Scientist: An arginine on a strand of our target, SsrA-binding protein from unclassified Candidatus Omnitrophota, meets all three CDR loops of the starting nanobody.

The target sequence is: MSQNPIATNRKARFNYFISDTFEAGIVLSGTEVKSIREGRVNLQDAYVRILGGEVYVVGMHISPYSHTENILRIDPIQSRKLLLHSQEIGKLAGLISKKGFTCLALSVYFKRGVVKLEIGVGKGKKQHDKRQVLKEKTHQREMKQALKKRPK

The starting binder is: QVQLQESGGGLVQAGGSLRVSCAASGRTSSTLDVAWFRQAPGKEREFLAAMLFDGGTIYGDSVRGRFTISRDYAKNSVDLQLDGLRPEDTAVYYCAAILGTQLFITLDEFDYWGQGTQVTVSS

The predicted pose of the binder on its target:
């Protein structure tokens, strides 16, 4: 670990095999930066979507900074635009287009006074119960041999 | 097959409010990513907001804080509440949808489109 993160997404590492990671900038208001500096951020349900060529983190919770919360009426869980190089956006788009893959927010940290978000492409661990599927296929194959029936 | 029907457009004075609704048929709206767009004459189509199949929301920069997207399960619709309307918000408002199985969507790749509903804001 080369960073000292403000928050991490322990749920993501527990539930997903993470294969590729990216460091992204994130478009924030000054009050959101203050909230993150105080640790008022939660990544447990945060994931990444690409819509219209823009990259967003969805489900990232940033609690309001105390003196501004009612004045701005900012949704604490609103989606935020992420900043990546165009080459990285292309790579990310290709990776998450594969069936069973998603992109998760893994950690948030400061780097030279700027908030950064580590995001990671992952595949769900329980999506592939290979033993159960293989057992079911073996059972079905034995029954089909008795009947000479082939699935298509 | 999904069919989308927008409603709720009309004429409203500046500062007023409207609620536009995108009713889906053929499939429950909770299986869809649904987006709202608008297009004024002579301008390119503009992304406004999206309601993702899992309940997440995305807002475009031009409408943040003024427009609110929500899902009405009883009507099988995705609604956009338009508050603080200005004459420059005058446009045809469109909804579009795609099955919520994709994390990467270009704005030209939505499969289903409504016919549009006209919103006109007078001063």
């Amino acid at each position: 670990m080369s960073q000292n993160p403000i928050a991490t997404n322990r749920k993501a590492r527990f539930n997903y095999f993470i294969s590729d990671t990216f460091e992204a900038g994130i478009v924030l208001s000054g009050t959101e930066v203050k909230s993150i500096r105080e640790g008022r951020v939660n990544l447990q349900d945060a994931y990444v979507r690409i819509l219209g060529g823009e990259v967003y983190v969805v489900g990232m919770h940033i609690s309001p900074y105390s003196h501004t919360e009612n004045i701005l009426r900012i949704d604490p869980i609103q989606s935020r635009k992420l900043l990546l190089h165009s080459q990285e956006i292309g790579k990310l788009a290709g990776l998450i287009s594969k069936k069973g893959f998603t992109c998760l927010a893994l950690s948030v940290y400061f780097k030279r006074g700027v908030v950064k978000l580590e995001i990671g492409v992952g595949k769900g661990k329980k999506q592939h119960d290979k033993r159960q599927v293989l057992k079911e296929k073996t059972h079905q194959r034995e029954m089909k041999q008795a009947l000479k029936k082939r699935p298509k | 097959q999904v069919q989308l029907q927008e409603s709720g457009g009309g004429l409203v004075q500046a500062g007023g409010s409207l609620r536009v609704s995108c009713a889906a048929s053929g499939r429950t709206s909770s299986t869809l990513d649904v987006a709202w767009f608008r297009q004024a004459p002579g301008k390119e189509r503009e992304f406004l907001a999206a309601m993702l199949f899992d309940g997440g929301t995305i807002y475009g920069d031009s409408v943040r804080g003024r427009f609110t997207i929500s899902r009405d399960y009883a009507k099988n619709s995705v609604d956009l509440q338009l508050d603080g309307l200005r004459p420059e918000d005058t446009a045809v408002y469109y909804c579009a949808a795609i099955l919520g199985t994709q994390l990467f969507i270009t704005l030209d790749e939505f499969d289903y489109w409504g016919q549009g509903t006209q919103v006109t804001v007078s001063s």

How should I read the comparisons?

Colleague: Every structure and binding effect here is a computed estimate, plausible but unmeasured. That arginine is target R49, with numbering sequential along each chain rather than by antibody convention.

Scientist: Binder I58, in CDR2, rests against target L51, Y56 and V58. Is predicted binding lower or higher after I58→L?

Colleague: Lower, by prediction, so the start remains the running best. No reliable pose emerges, but since leucine is equally large and also hydrophobic, shape probably matters.

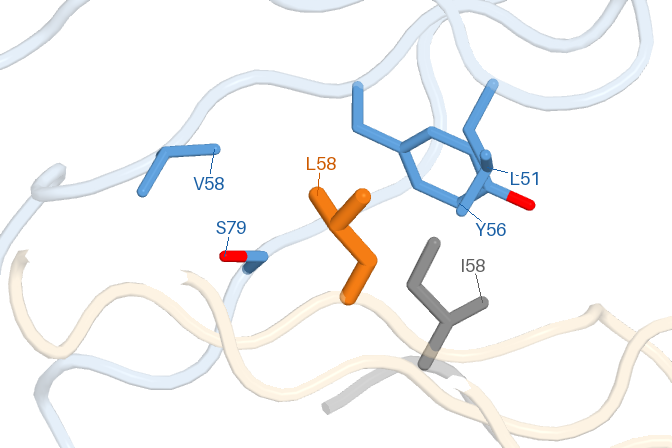
I58→L is shown near target L51, Y56 and V58, with the old side chain gray, the new one orange and target residues blue. Only one of the repeated predictions is pictured each time, with dashes for its possible hydrogen bonds; some don't hold up in repeat predictions, and the text doesn't count them.

Scientist: In CDR3, T101 has no stable contact, while Q102 makes a backbone hydrogen bond to target R49. Is T101→G/Q102→N expected to bind less well than the running best?

Colleague: No, better binding is expected, and both carry forward. N102 keeps the bond as the pose shifts, while binder D54 stops packing against target Y47 and binder L103 leaves target I96. Glycine may relax the loop, though neither mutation can be credited separately.

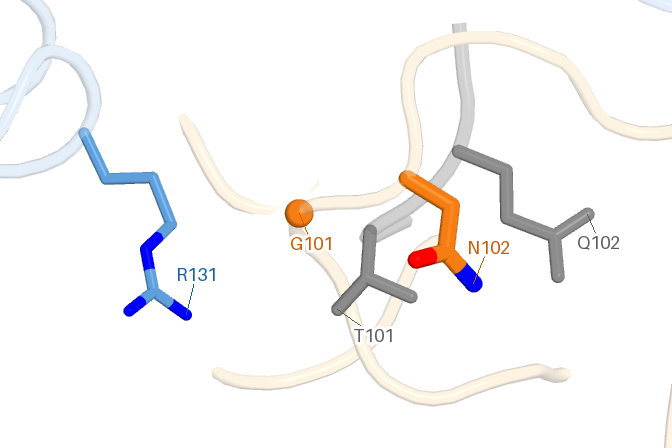
T101→G/Q102→N is shown with target R131.

Scientist: Binder I58 now touches target L51 and Y56. In CDR3, I105 touches L51 too, and pairs with the backbone of target I50 and G52. Is I58→W/I105→F favourable or unfavourable?

Colleague: Strongly unfavourable in the prediction, with no convincing pose. The rings may crowd the surface around L51, but either could be responsible.

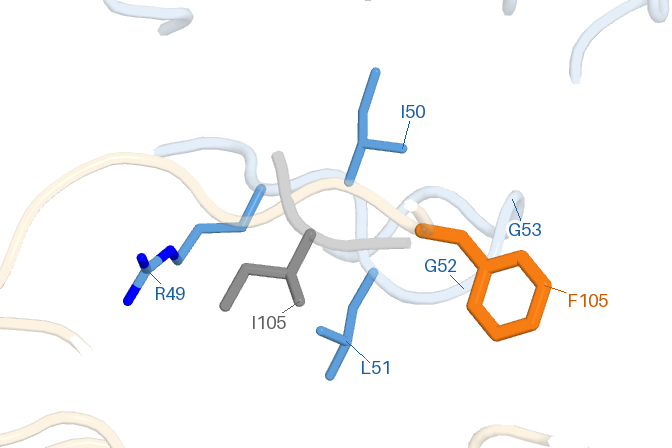
The I105→F mutation is shown beside target I50, L51 and G52.

Scientist: CDR3's L103 lies against target Y47, R49 and T102 and bonds to the I50 backbone, while binder T106 grazes target G52. What happens with L103→I/T106→S?

Colleague: Predicted binding drops sharply, and the binder's placement becomes uncertain. Branching nearer the backbone at 103 might disturb the pairing, although this step doesn't isolate that.

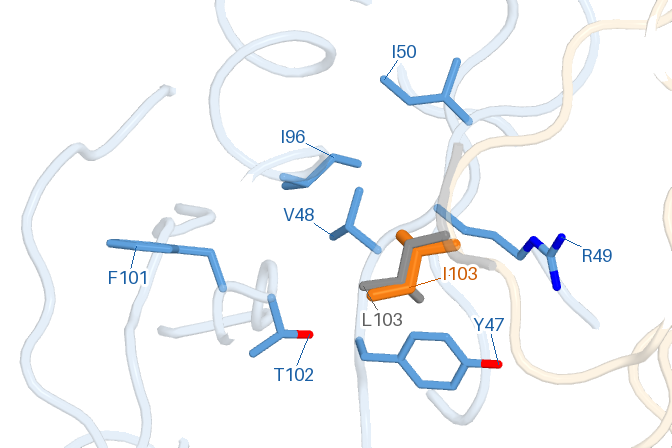
L103→I is overlaid on the earlier pose, near target Y47, R49 and T102.

Scientist: If L103→Y, at that same contact, were the only difference from the running best, would binding remain the same?

Colleague: No, it is expected to decrease, so leucine stays. There is no dependable pose to inspect, but a rigid ring may fit poorly here.

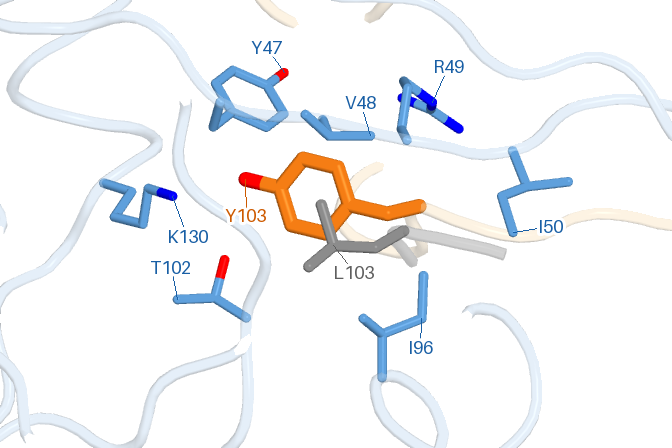
L103→Y is overlaid on the earlier pose, near target Y47, I96 and T102.

Scientist: Binder N102 has that backbone bond to target R49. Could N102→R give a tighter predicted hold?

Colleague: Yes, the modelled hold is tighter, making this the running best. The bond persists, the pose shifts, and binder L103 regains target I96. The arginine adds no contact itself, so its benefit may be indirect.

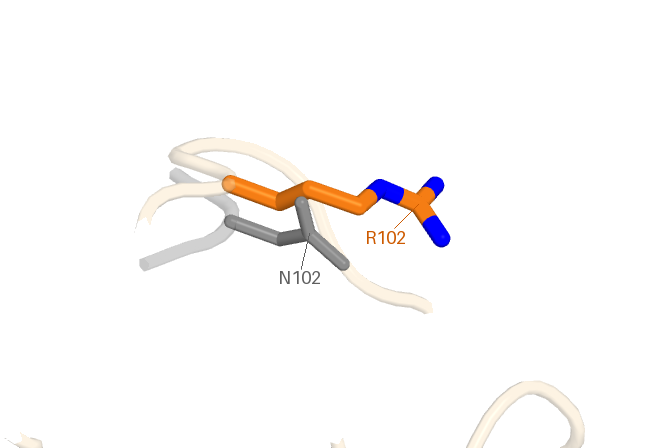
N102→R is shown with no target residue close enough to draw.

Scientist: In CDR2, L52 leans on target R49 and V58, and T57 makes a backbone hydrogen bond to target S79. Is predicted binding lower or higher after L52→D/T57→N?

Colleague: It is computed to be lower, although N57 keeps the bond and D52 gains a salt bridge to R49 and a hydrogen bond to target Y47. In the shifted pose, binder F53 and I58 reach target L134 and R49 respectively, but binder D54 loses its Y47 bond and L103 loses target I96. The new polar contacts perhaps fail to repay the cost of stripping water from aspartate.

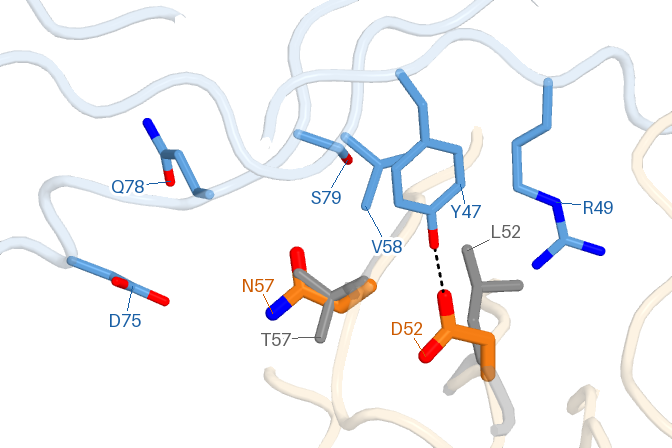
L52→D/T57→N is shown in the new pose with target Y47, R49 and S79.

Scientist: Binder I105 still covers target L51 alongside its backbone bonds. Would I105→S be expected to bind less well than the running best?

Colleague: Yes, weaker binding is predicted. Serine keeps the backbone pairing and hydrogen-bonds to target R49, but gives up L51, and binder L52 comes off R49 as the pose moves. Hydrophobic cover seems worth more than the added bond.

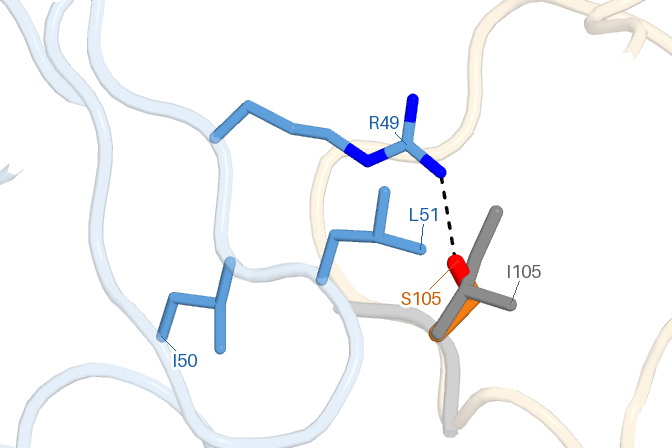
I105→S is shown in the new pose with target R49, I50 and L51.

Scientist: Back at binder L52, which touches target R49 and V58, is L52→F favourable or unfavourable?

Colleague: Favourable, as predicted here, and it joins the running best. F52 contacts R49 but no longer V58. A flat ring may suit arginine's flat, charged end, possibly through a cation–π interaction.

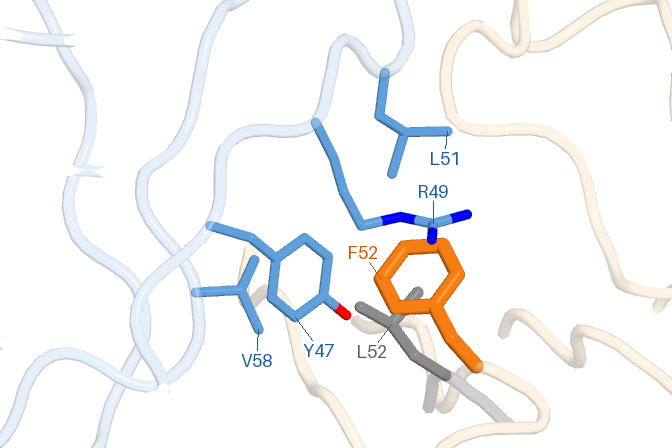
L52→F is shown with target Y47, R49 and V58.

Scientist: Binder L103 touches target Y47, R49, I96 and T102, and its neighbour F104 nestles among target I50, A93 and I96. What happens with L103→Q/F104→E?

Colleague: Binding is expected to fall steeply. E104 reaches the same residues, presumably at the price of putting charge in a hydrophobic patch. Q103 keeps the backbone pairing and T102 contact, adding a hydrogen bond to T102, but loses the other packing.

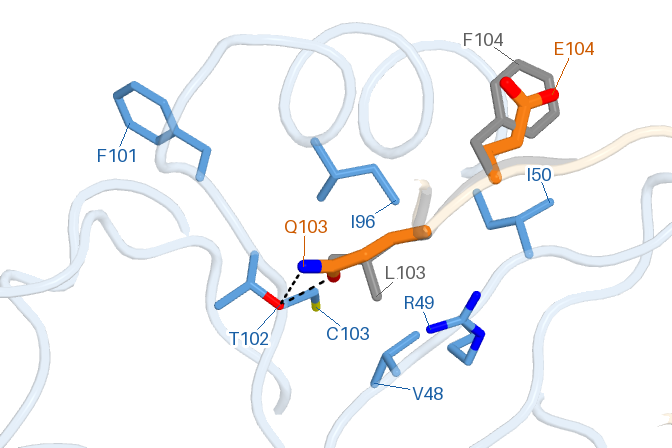
L103→Q/F104→E is shown with target I50, I96 and T102.

Scientist: Binder I58 sits on target L51, Y56 and V58, while its neighbour Y59 brushes target Y56 and S79. With only I58→T/Y59→F changed, would binding remain the same?

Colleague: No, a large decrease is predicted. The pose shifts and binder F52 gains L51, but T58 retains only Y56, which F59 merely skims. Threonine is probably too small and polar for this patch, though the lost tyrosine hydroxyl could contribute.

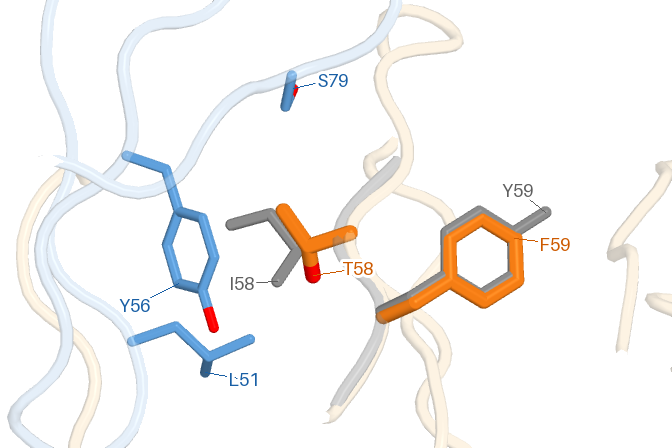
I58→T/Y59→F is shown in the new pose with target L51, Y56 and S79.

Scientist: On that same patch, could I58→Y give the binder a tighter predicted hold?

Colleague: No, the computed hold is much looser, without a trustworthy pose. Tyrosine may be too bulky for the space isoleucine fills.

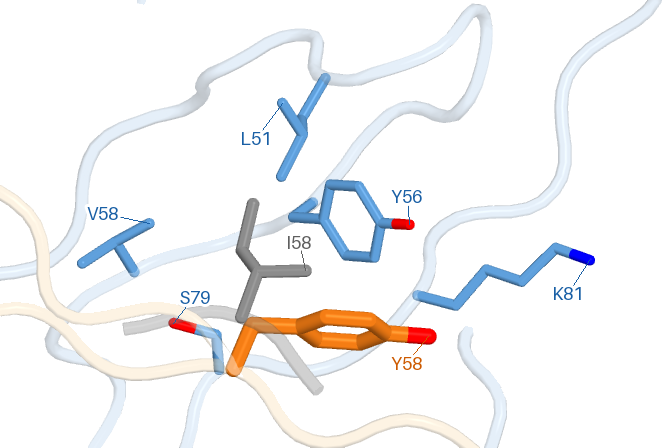
I58→Y is shown with target L51, Y56 and V58.

Scientist: Returning to binder L103, among target Y47, R49, I96 and T102, is computed binding lower or higher after L103→Q alone?

Colleague: Far lower in the prediction, even with binder F104 intact. Glutamine again bonds to T102 and the target backbone while losing Y47, R49 and I96. That suggests leucine's nonpolar packing is what counts, and leaves the separate cost of F104→E unknown.

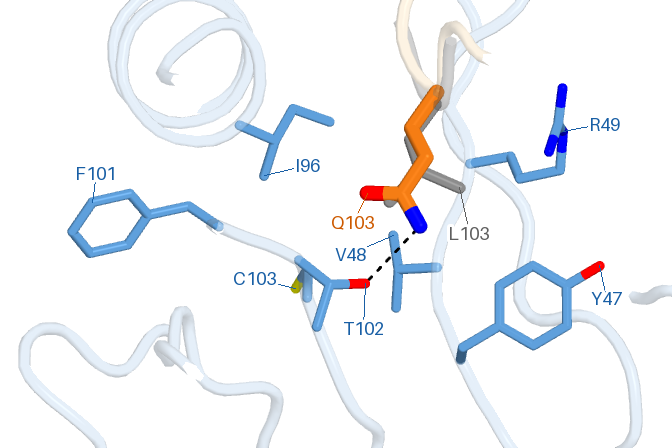
L103→Q is shown in the new pose with target Y47, R49, I96 and T102.

Scientist: Binder F52 lies against target R49. Is the F52→E variant expected to bind less well?

Colleague: Yes, much weaker binding is predicted, and no clear pose forms. As the aspartate variant hinted, an opposite charge here seems a poor substitute for packing against the arginine.

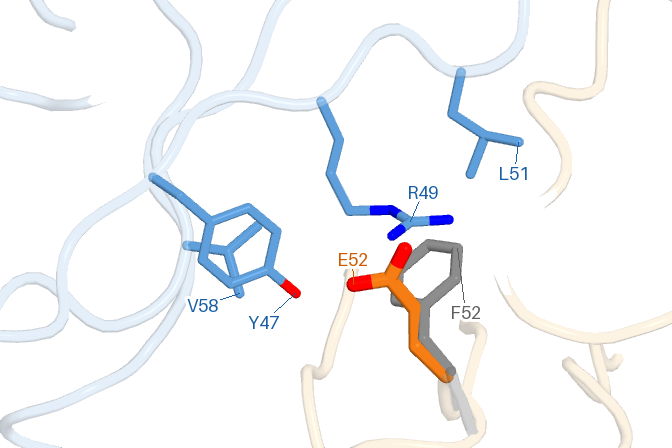
F52→E is overlaid on the earlier pose, near target Y47 and R49.

Scientist: And is I58→H, at the binder's contact with target L51, Y56 and V58, favourable or unfavourable?

Colleague: Very unfavourable, by prediction. The placement is too uncertain to describe, but a polar ring probably matches neither the shape nor the chemistry of that patch.

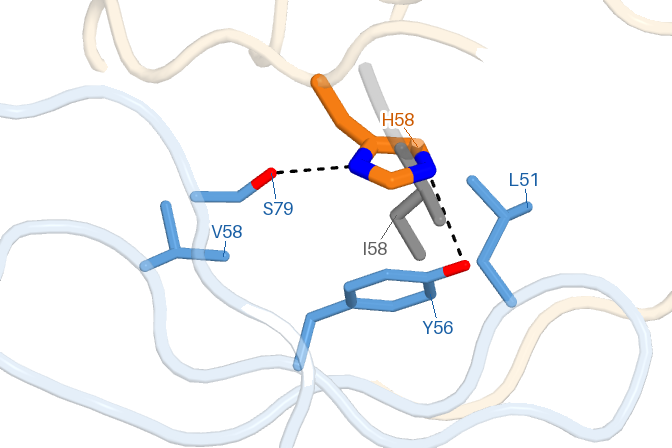
I58→H is shown with target L51, Y56 and V58.

Scientist: CDR2's F53 has no lasting contact, and CDR3's L107 touches target L51 and G52. What happens with F53→D/L107→M?

Colleague: Predicted binding goes up, and both enter the running best. M107 keeps the same partners, D53 just reaches target K135, and binder D54 gains a salt bridge to target R49. That bridge, or the acid near lysine, may help, but the mutations' shares can't be separated.

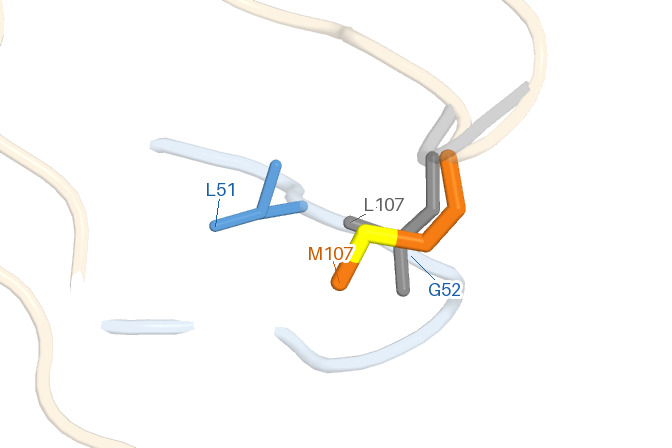
L107→M is shown in the new pose with target L51 and G52.

Scientist: Binder F52 still rests on target R49. If the reversal F52→L were the only difference, would binding remain the same?

Colleague: No, it is expected to decrease greatly. Leucine still touches R49, but binder D54 loses its salt bridge, so the ring may help position the arginine.

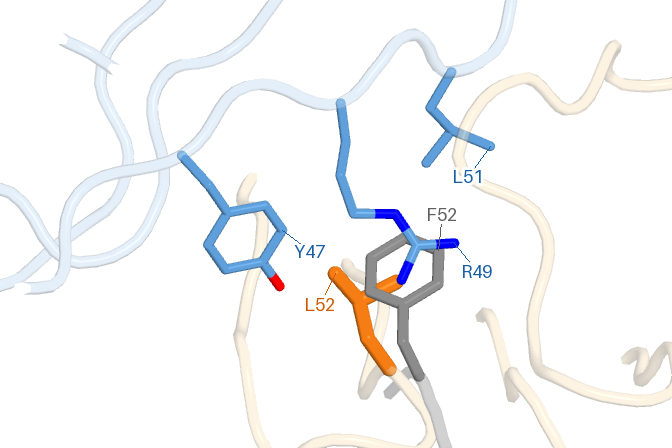
F52→L is shown with target Y47, R49 and L51.

Scientist: Which design comes out best overall?

Colleague: The one carrying L52→F/F53→D/T101→G/Q102→R/L107→M, predicted to bind far better than the start, with a confidently modelled interface.

Its sequence is: QVQLQESGGGLVQAGGSLRVSCAASGRTSSTLDVAWFRQAPGKEREFLAAMFDDGGTIYGDSVRGRFTISRDYAKNSVDLQLDGLRPEDTAVYYCAAILGGRLFITMDEFDYWGQGTQVTVSS

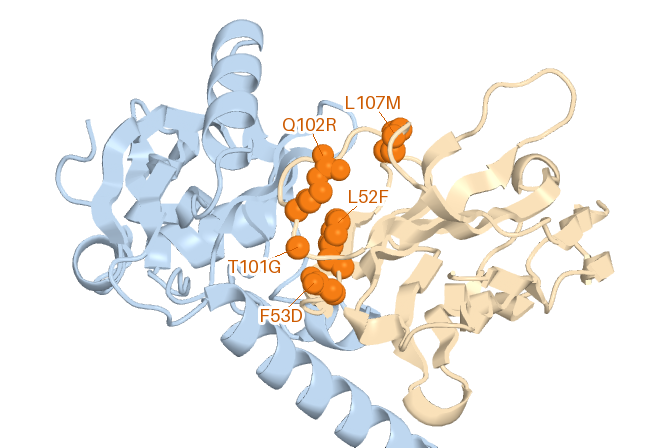
The final complex shows the target in pale blue and the binder in pale orange, with side chains that differ from the start as orange spheres.

Scientist: So what does this target want from a binder?

Colleague: The predictions favour surrounding target R49 with phenylalanine at binder position 52 and acids at 33 and 54. They favour CDR3 pairing with the backbone of target I50 and G52, supported by hydrophobic L103, F104 and I105. Binder I58 suits target L51 and Y56 better than any replacement tried, with binder F47, M107 and F110 also covering L51. Arginine is preferred to asparagine at binder position 102, while G101, D53 and M107 have support only from paired mutations.

They disfavour acids at 52, reshaping 58 or 103, and polar replacements at 103 or 105. On this surface, a new hydrogen bond or salt bridge is not predicted to make up for lost packing.